# Tuning a helical minibinder against a DUF4404 family protein

The starting design is a 64-residue minibinder that lays two of its helices against a DUF4404 family protein from Amycolatopsis.

Target sequence: MGDRFDLRGAHVSGSAVGSHSRVYHQSGPGLPVADLLAALAAARADIVAAAPEADRDEVRAEVGKIEEELQRDTPRGTVVANRWQTVTTVVGAISEPLVKITELITKLFG

Starting binder: QSDNFAFLRLQIEFAELIRKIPKGEDRKEFRKFYREALRASRGNSKALRKAVEEAEKIYKKLLQ

In silico complex, binder last:
């Protein structure tokens, strides 16, 4: 078994791209999931604040459910993507943190 | 179906286009167009793609 960078969700031939020259041993969640969780945590307050006031509770809940899904042993990429689409559609803003999160989701699960 | 991922990738394409526009009134107009297009598409990637294509045409005119 030499499959050290298994991502949750689809595993397709030739689709993985990333820096991997310095990784010897890793424990816990894979690095791409950890990167996504860190990005969500760092942007959470800004994501919620960017939503219309009436929608902030919904956006906060959706971000929380994304974080819960990412902590599963095998996160379901379609669930993450669907919830993130809801968040971004409600927020309707473009910012570097939102684009980064969108990129991480598509690379990890897409 | 990967329509959600297609939709998310189109958001990235839109954001990359907007980054090319200098800060100012043009960028504000493109951000407004994006917001309206995103909501009007209702998650339909074909609708959002048409909006991206329209934005690209306008951007090319700005370069002239």

On the binder's first helix, Phe5, Leu8 and Ile12 rest on the target's helices, Gln11 hydrogen-bonds to target Thr88, and Arg19 forms a salt bridge with target Glu96. The second helix runs along the target from Thr89 to Ile94. All structures and binding outcomes here are computer predictions, not measurements. Each variant is compared with the parent sequence, the best design so far.

## 1. Alanine 15 to methionine

What happens when alanine 15 grows to methionine? The variant scores far below the parent. Met15 touches the same target residues as alanine, Ile94 and Val99, but the binder shifts, suggesting that the extra bulk fits poorly in this arrangement.

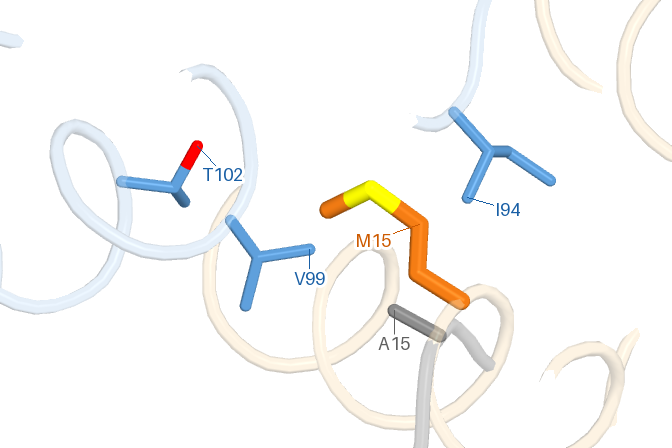
Alanine 15 (gray) to methionine (orange), with target Ile94, Val99 and Thr102 (blue). The close-ups each come from a single predicted structure, whose polar contacts are dashed; the discussion ignores those that don't recur across predictions.

## 2. Positions 7, 15 and 16

What if alanine 15 to methionine comes with phenylalanine 7 to tyrosine and glutamate 16 to aspartate? Predicted binding is greatly reduced. Tyr7 stays on target Gln85, Asp16 keeps a negative charge near target Glu103, and Met15 adds target Thr102. Binder Leu8, however, loses target Trp84 and Gln85, which may contribute.

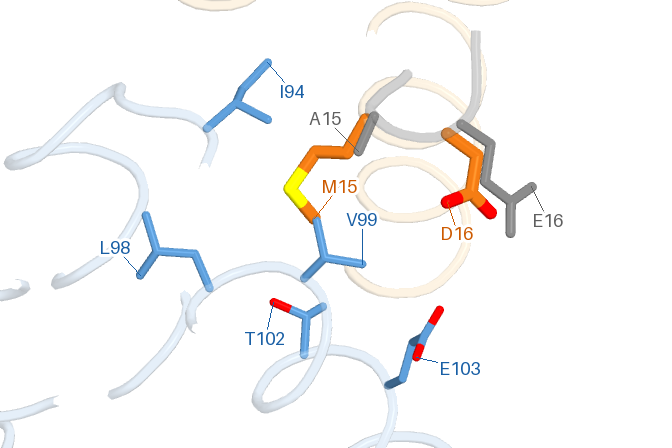
Alanine 15 to methionine and glutamate 16 to aspartate, with target Ile94, Val99, Thr102 and Glu103.

## 3. Arginine 19 to valine

How does mutating arginine 19 to valine fare? It scores below the parent. The likely cost is the salt bridge to target Glu96, since the short, uncharged valine finds no lasting contact to replace it.

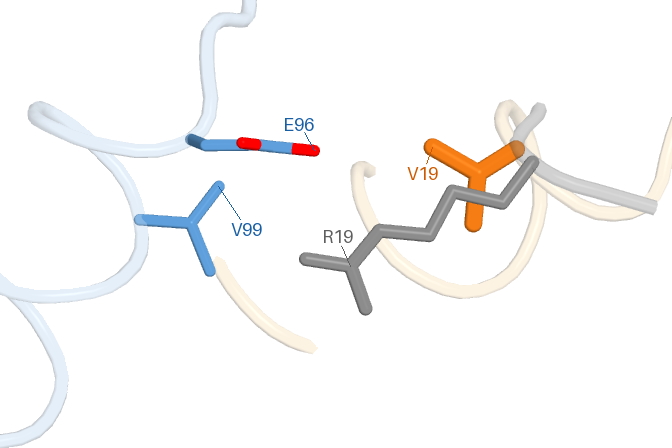
Arginine 19 to valine, with target Glu96 and Val99.

## 4. Asparagine 4 to isoleucine

What does asparagine 4 to isoleucine do, early in the first helix? Predicted binding is improved, and this becomes the parent sequence. Ile4 keeps target Ala81 and Asn82 and adds Gln85, so a branched nonpolar group may cover this helix surface better. The binder resettles, and its Ala15 leaves target Val99.

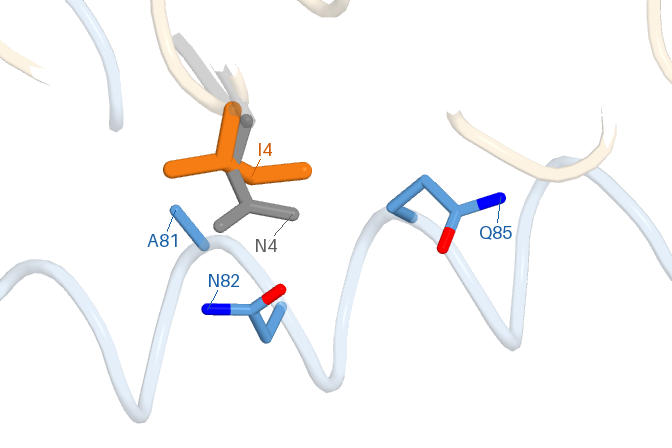
Asparagine 4 to isoleucine, with target Ala81, Asn82 and Gln85.

## 5. Positions 7, 35 and 38

What follows from phenylalanine 7 to histidine, arginine 35 to phenylalanine and leucine 38 to phenylalanine? The variant scores far lower. His7 hydrogen-bonds to target Gln85, which Phe38 also reaches, and Phe35 trades target Gly92 for Thr89 and Val90. The binder moves, and its Arg39 loses hydrogen bonds to the target backbone, perhaps outweighing the gains.

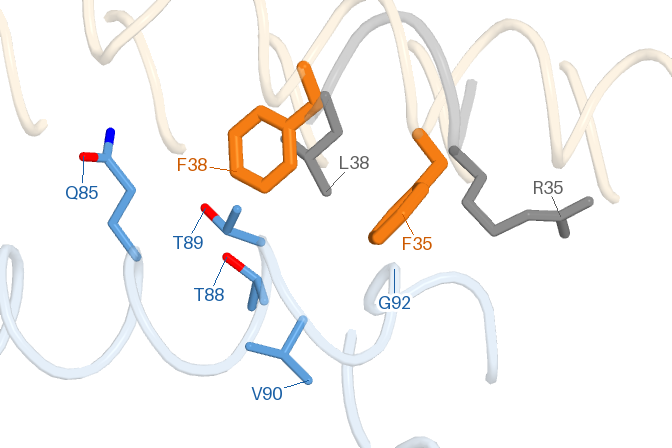
Arginine 35 and leucine 38 to phenylalanine, with target Gln85, Thr89, Val90 and Gly92.

## 6. Glutamine 11 to histidine

What about glutamine 11 to histidine, midway along the first helix? Predicted binding is sharply reduced. The ring touches target Thr88 and Thr102, but the hydrogen bond to Thr88 disappears and the binder shifts. Flexible glutamine probably places its polar group where the stiffer histidine cannot.

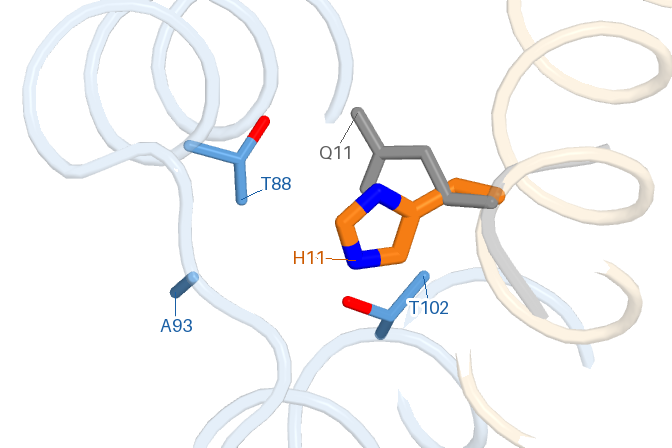
Glutamine 11 to histidine, with target Thr88, Ala93 and Thr102.

## 7. Positions 2, 12 and 39

How do serine 2 to asparagine, isoleucine 12 to histidine and arginine 39 to tyrosine combine? They score below the parent. Position 2 loses a faint contact with target Thr78, the more polar His12 trades target Thr102 for Val99, and Tyr39 lacks arginine's hydrogen bonds to the target backbone at Thr89 and Val90. Their separate effects are unknown.

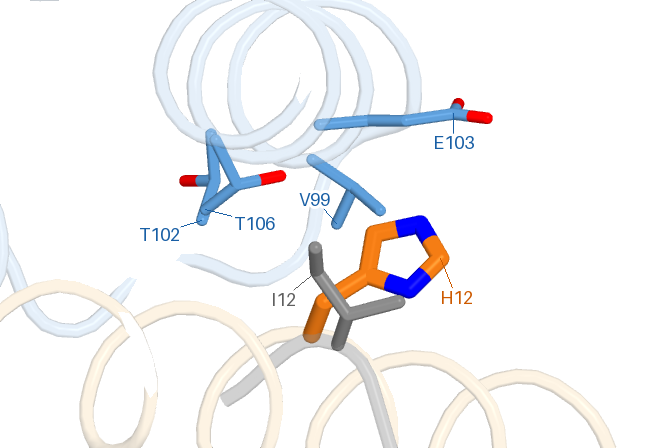
Isoleucine 12 to histidine, with target Val99, Thr102 and Glu103.

## 8. Arginine 19 to leucine

Where does arginine 19 to leucine land? Predicted binding is essentially unchanged, and the parent stays. In this parent, Arg19 only grazes target Val99, so there is no salt bridge to lose. Binder Leu19 and Ile18 both settle against target Ile94, without a clear benefit.

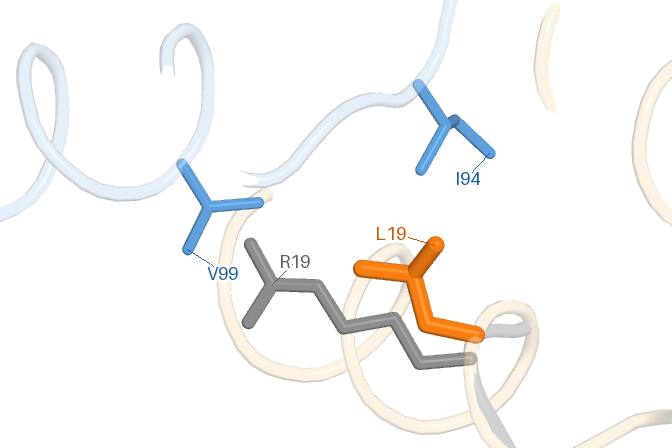
Arginine 19 to leucine, with target Ile94 and Val99 and the old binder overlaid on the new pose.

## 9. Leucine 8 to threonine

What is the effect of leucine 8 to threonine? The variant scores far below the parent. Leucine spans two target helices, touching Ala81, Trp84, Gln85, Thr102 and Thr106. The smaller, polar threonine offers only a hydrogen bond to Thr106, apparently a poor exchange for filling that groove.

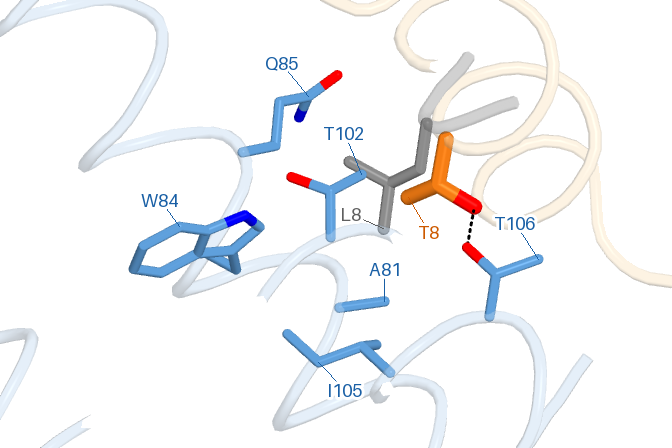
Leucine 8 to threonine, with target Ala81, Trp84, Gln85, Thr102 and Thr106.

## 10. Alanine 15 to methionine

What does alanine 15 to methionine do in the current parent? Predicted binding is improved, and the mutation is carried forward. Alanine touches only target Ile94, whereas methionine reaches the hydrophobic cluster of Ile94, Leu98 and Val99, although binder Arg39 loses its bonds to the target backbone. Only Ile4 distinguishes this variant from the first, so the repositioning it brings may make room for methionine.

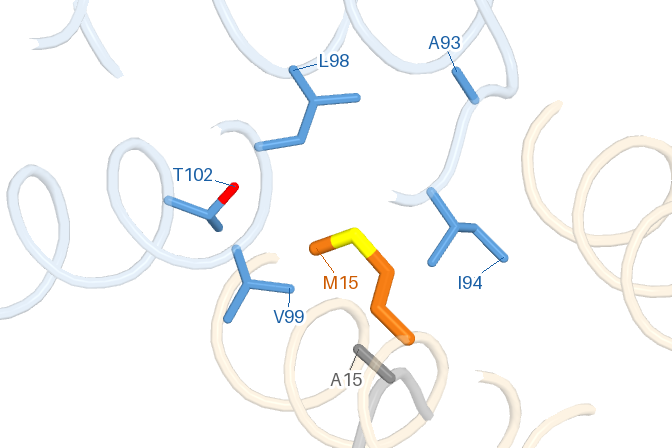
Alanine 15 to methionine, with target Ile94, Leu98 and Val99.

## 11. Lysine 32 to glutamate

Does reversing a charge, lysine 32 to glutamate, matter? The variant scores level with the parent and is not kept. Neither side chain at this second-helix position steadily touches the target, which probably explains the tie.

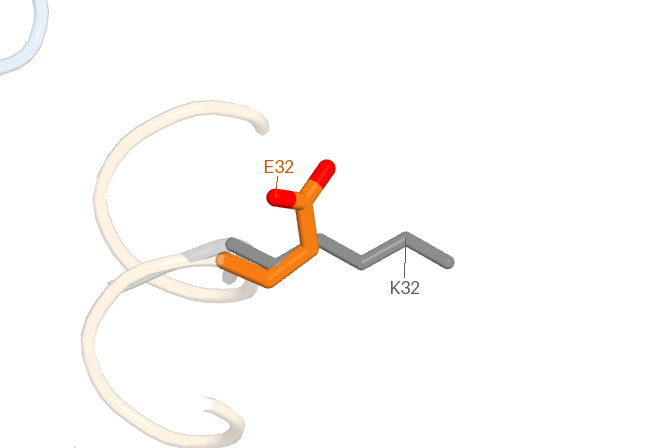
Lysine 32 to glutamate, with no target residue close enough to draw.

## 12. Glutamate 16 to lysine

And the opposite reversal, glutamate 16 to lysine? Predicted binding is about the same, so Glu16 stays. Lysine replaces a like-charge pairing with a salt bridge to target Glu103 and touches target Val99. These favorable-looking contacts do not explain the result.

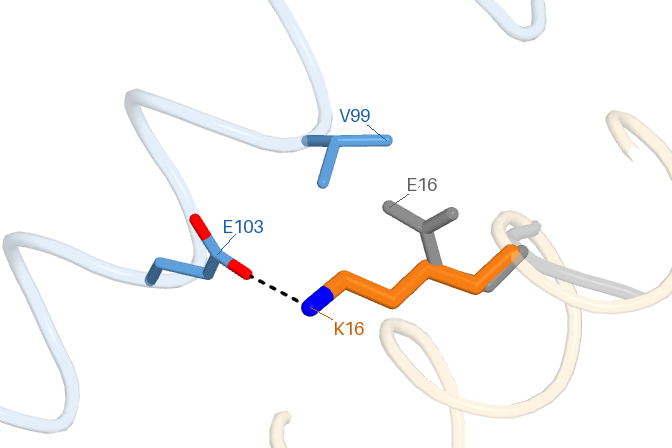
Glutamate 16 to lysine, with target Val99 and Glu103.

## 13. Positions 9, 16 and 39

What comes of arginine 9 to tyrosine, glutamate 16 to aspartate and arginine 39 to leucine? Predicted binding is greatly reduced. Tyr9 still meets target Thr106, Asp16 remains near target Glu103, and Leu39 sits more firmly on target Thr89. The contacts offer no clear cause.

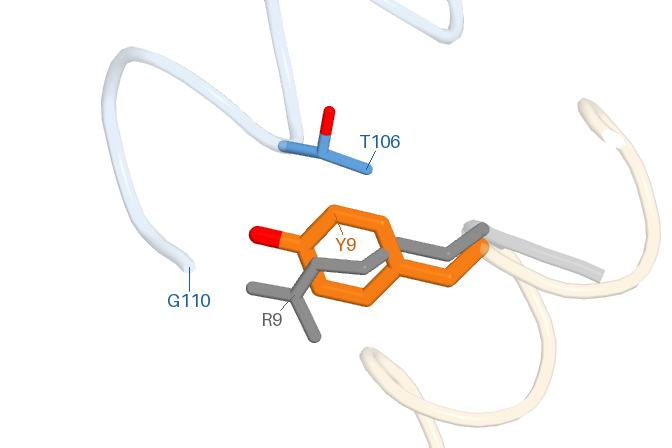
Arginine 9 to tyrosine, with target Thr106 and Gly110.

## 14. Arginine 31 to alanine

What if arginine 31 is trimmed to alanine? The variant roughly matches the parent, which stays. Arginine only brushes target Ala93 and Ile94, and alanine still brushes Ile94, so little seems to be lost.

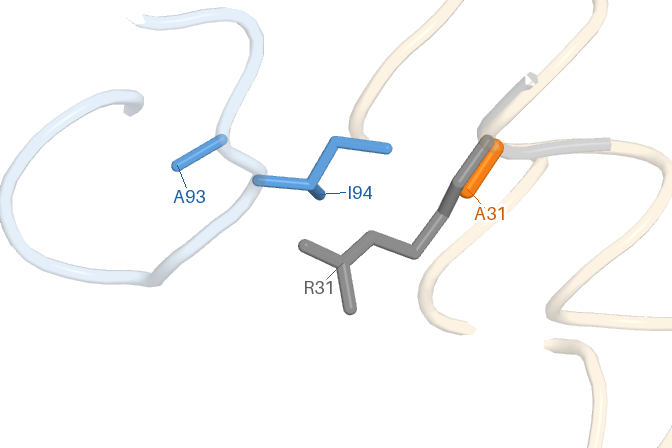
Arginine 31 to alanine, with target Ala93 and Ile94.

## 15. Positions 7, 19 and 27

How do phenylalanine 7 to tyrosine, arginine 19 to leucine and arginine 27 to phenylalanine fare together? They score above the parent, and all are kept. Tyr7 holds target Gln85, Leu19 adds target Ser95 to Ile94 and Glu96, and position 27 still has no steady contact. Binder Arg31 also closes on target Ile94. A snugger fit along this loop may help, but no single mutation can take the credit.

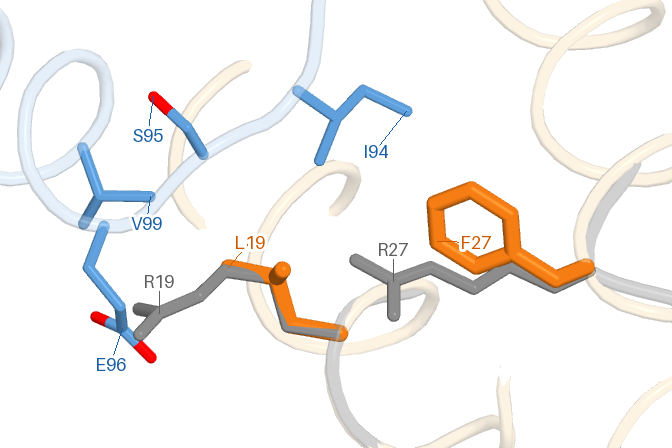
Arginine 19 to leucine and arginine 27 to phenylalanine, with target Ile94, Ser95 and Glu96 and the old binder overlaid on the new pose.

## 16. Positions 16, 37 and 50

What results from glutamate 16 to proline, alanine 37 to methionine and lysine 50 to leucine? The variant scores far below the parent. None of the new residues holds a contact: position 16 leaves target Val99, 37 loses a faint touch on target Leu7, and 50 leaves target Gly9. Proline may also distort the first helix, where neighboring Met15 loses target Leu98.

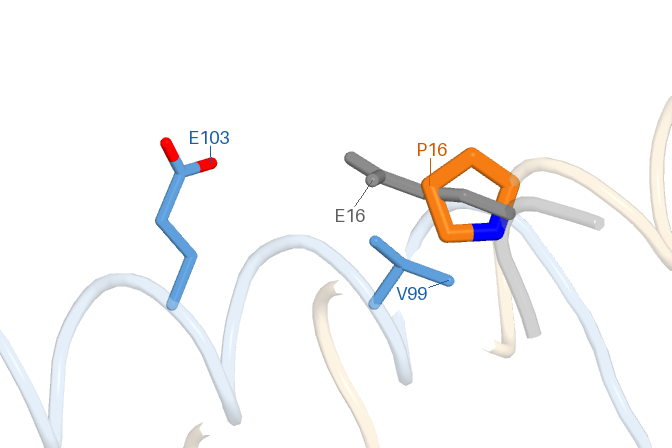
Glutamate 16 to proline, with target Val99 and Glu103.

## The best design and what the target wants

Variant 15 is the best design and scores far above the start. It carries Ile4, Tyr7, Met15, Leu19 and Phe27.

Final binder: QSDIFAYLRLQIEFMELILKIPKGEDFKEFRKFYREALRASRGNSKALRKAVEEAEKIYKKLLQ

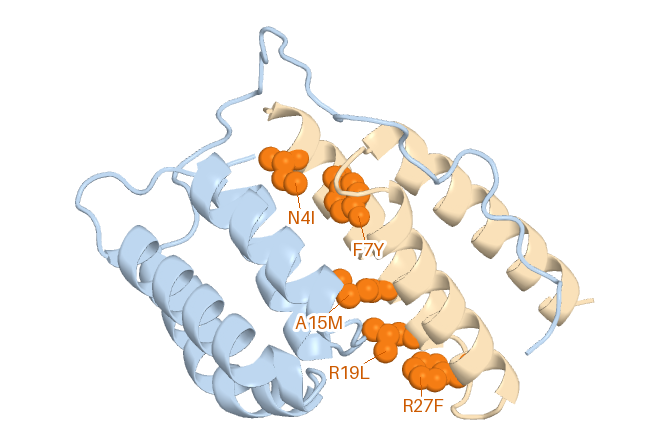
The final complex, with the target pale blue, the binder pale orange and the mutated side chains as orange spheres.

The predictions favor a hydrophobic stripe along the binder's first helix: isoleucine at 4, leucine at 8 between the target's helices and, with Ile4 present, methionine at 15 against target Ile94, Leu98 and Val99. Binder Phe5 and Ile12 complete the stripe, while glutamine at 11 supplies the hydrogen bond to target Thr88. Position 19 suits arginine when it reaches target Glu96, and otherwise accepts leucine.

In the final model, binder Phe30, Phe33 and Ile58 also meet Phe5 in the target's N-terminal loop, though no variant tests them. Positions 16, 31 and 32 tolerate the single mutations tried.

The predictions argue against a small polar residue at 8, histidine at 11, and valine in place of a salt-bridging Arg19. Proline at 16, histidine at 12, aromatic rings at 35 and 38, and replacements for Arg39 deserve caution, although they score lower only in combinations and are never tested alone.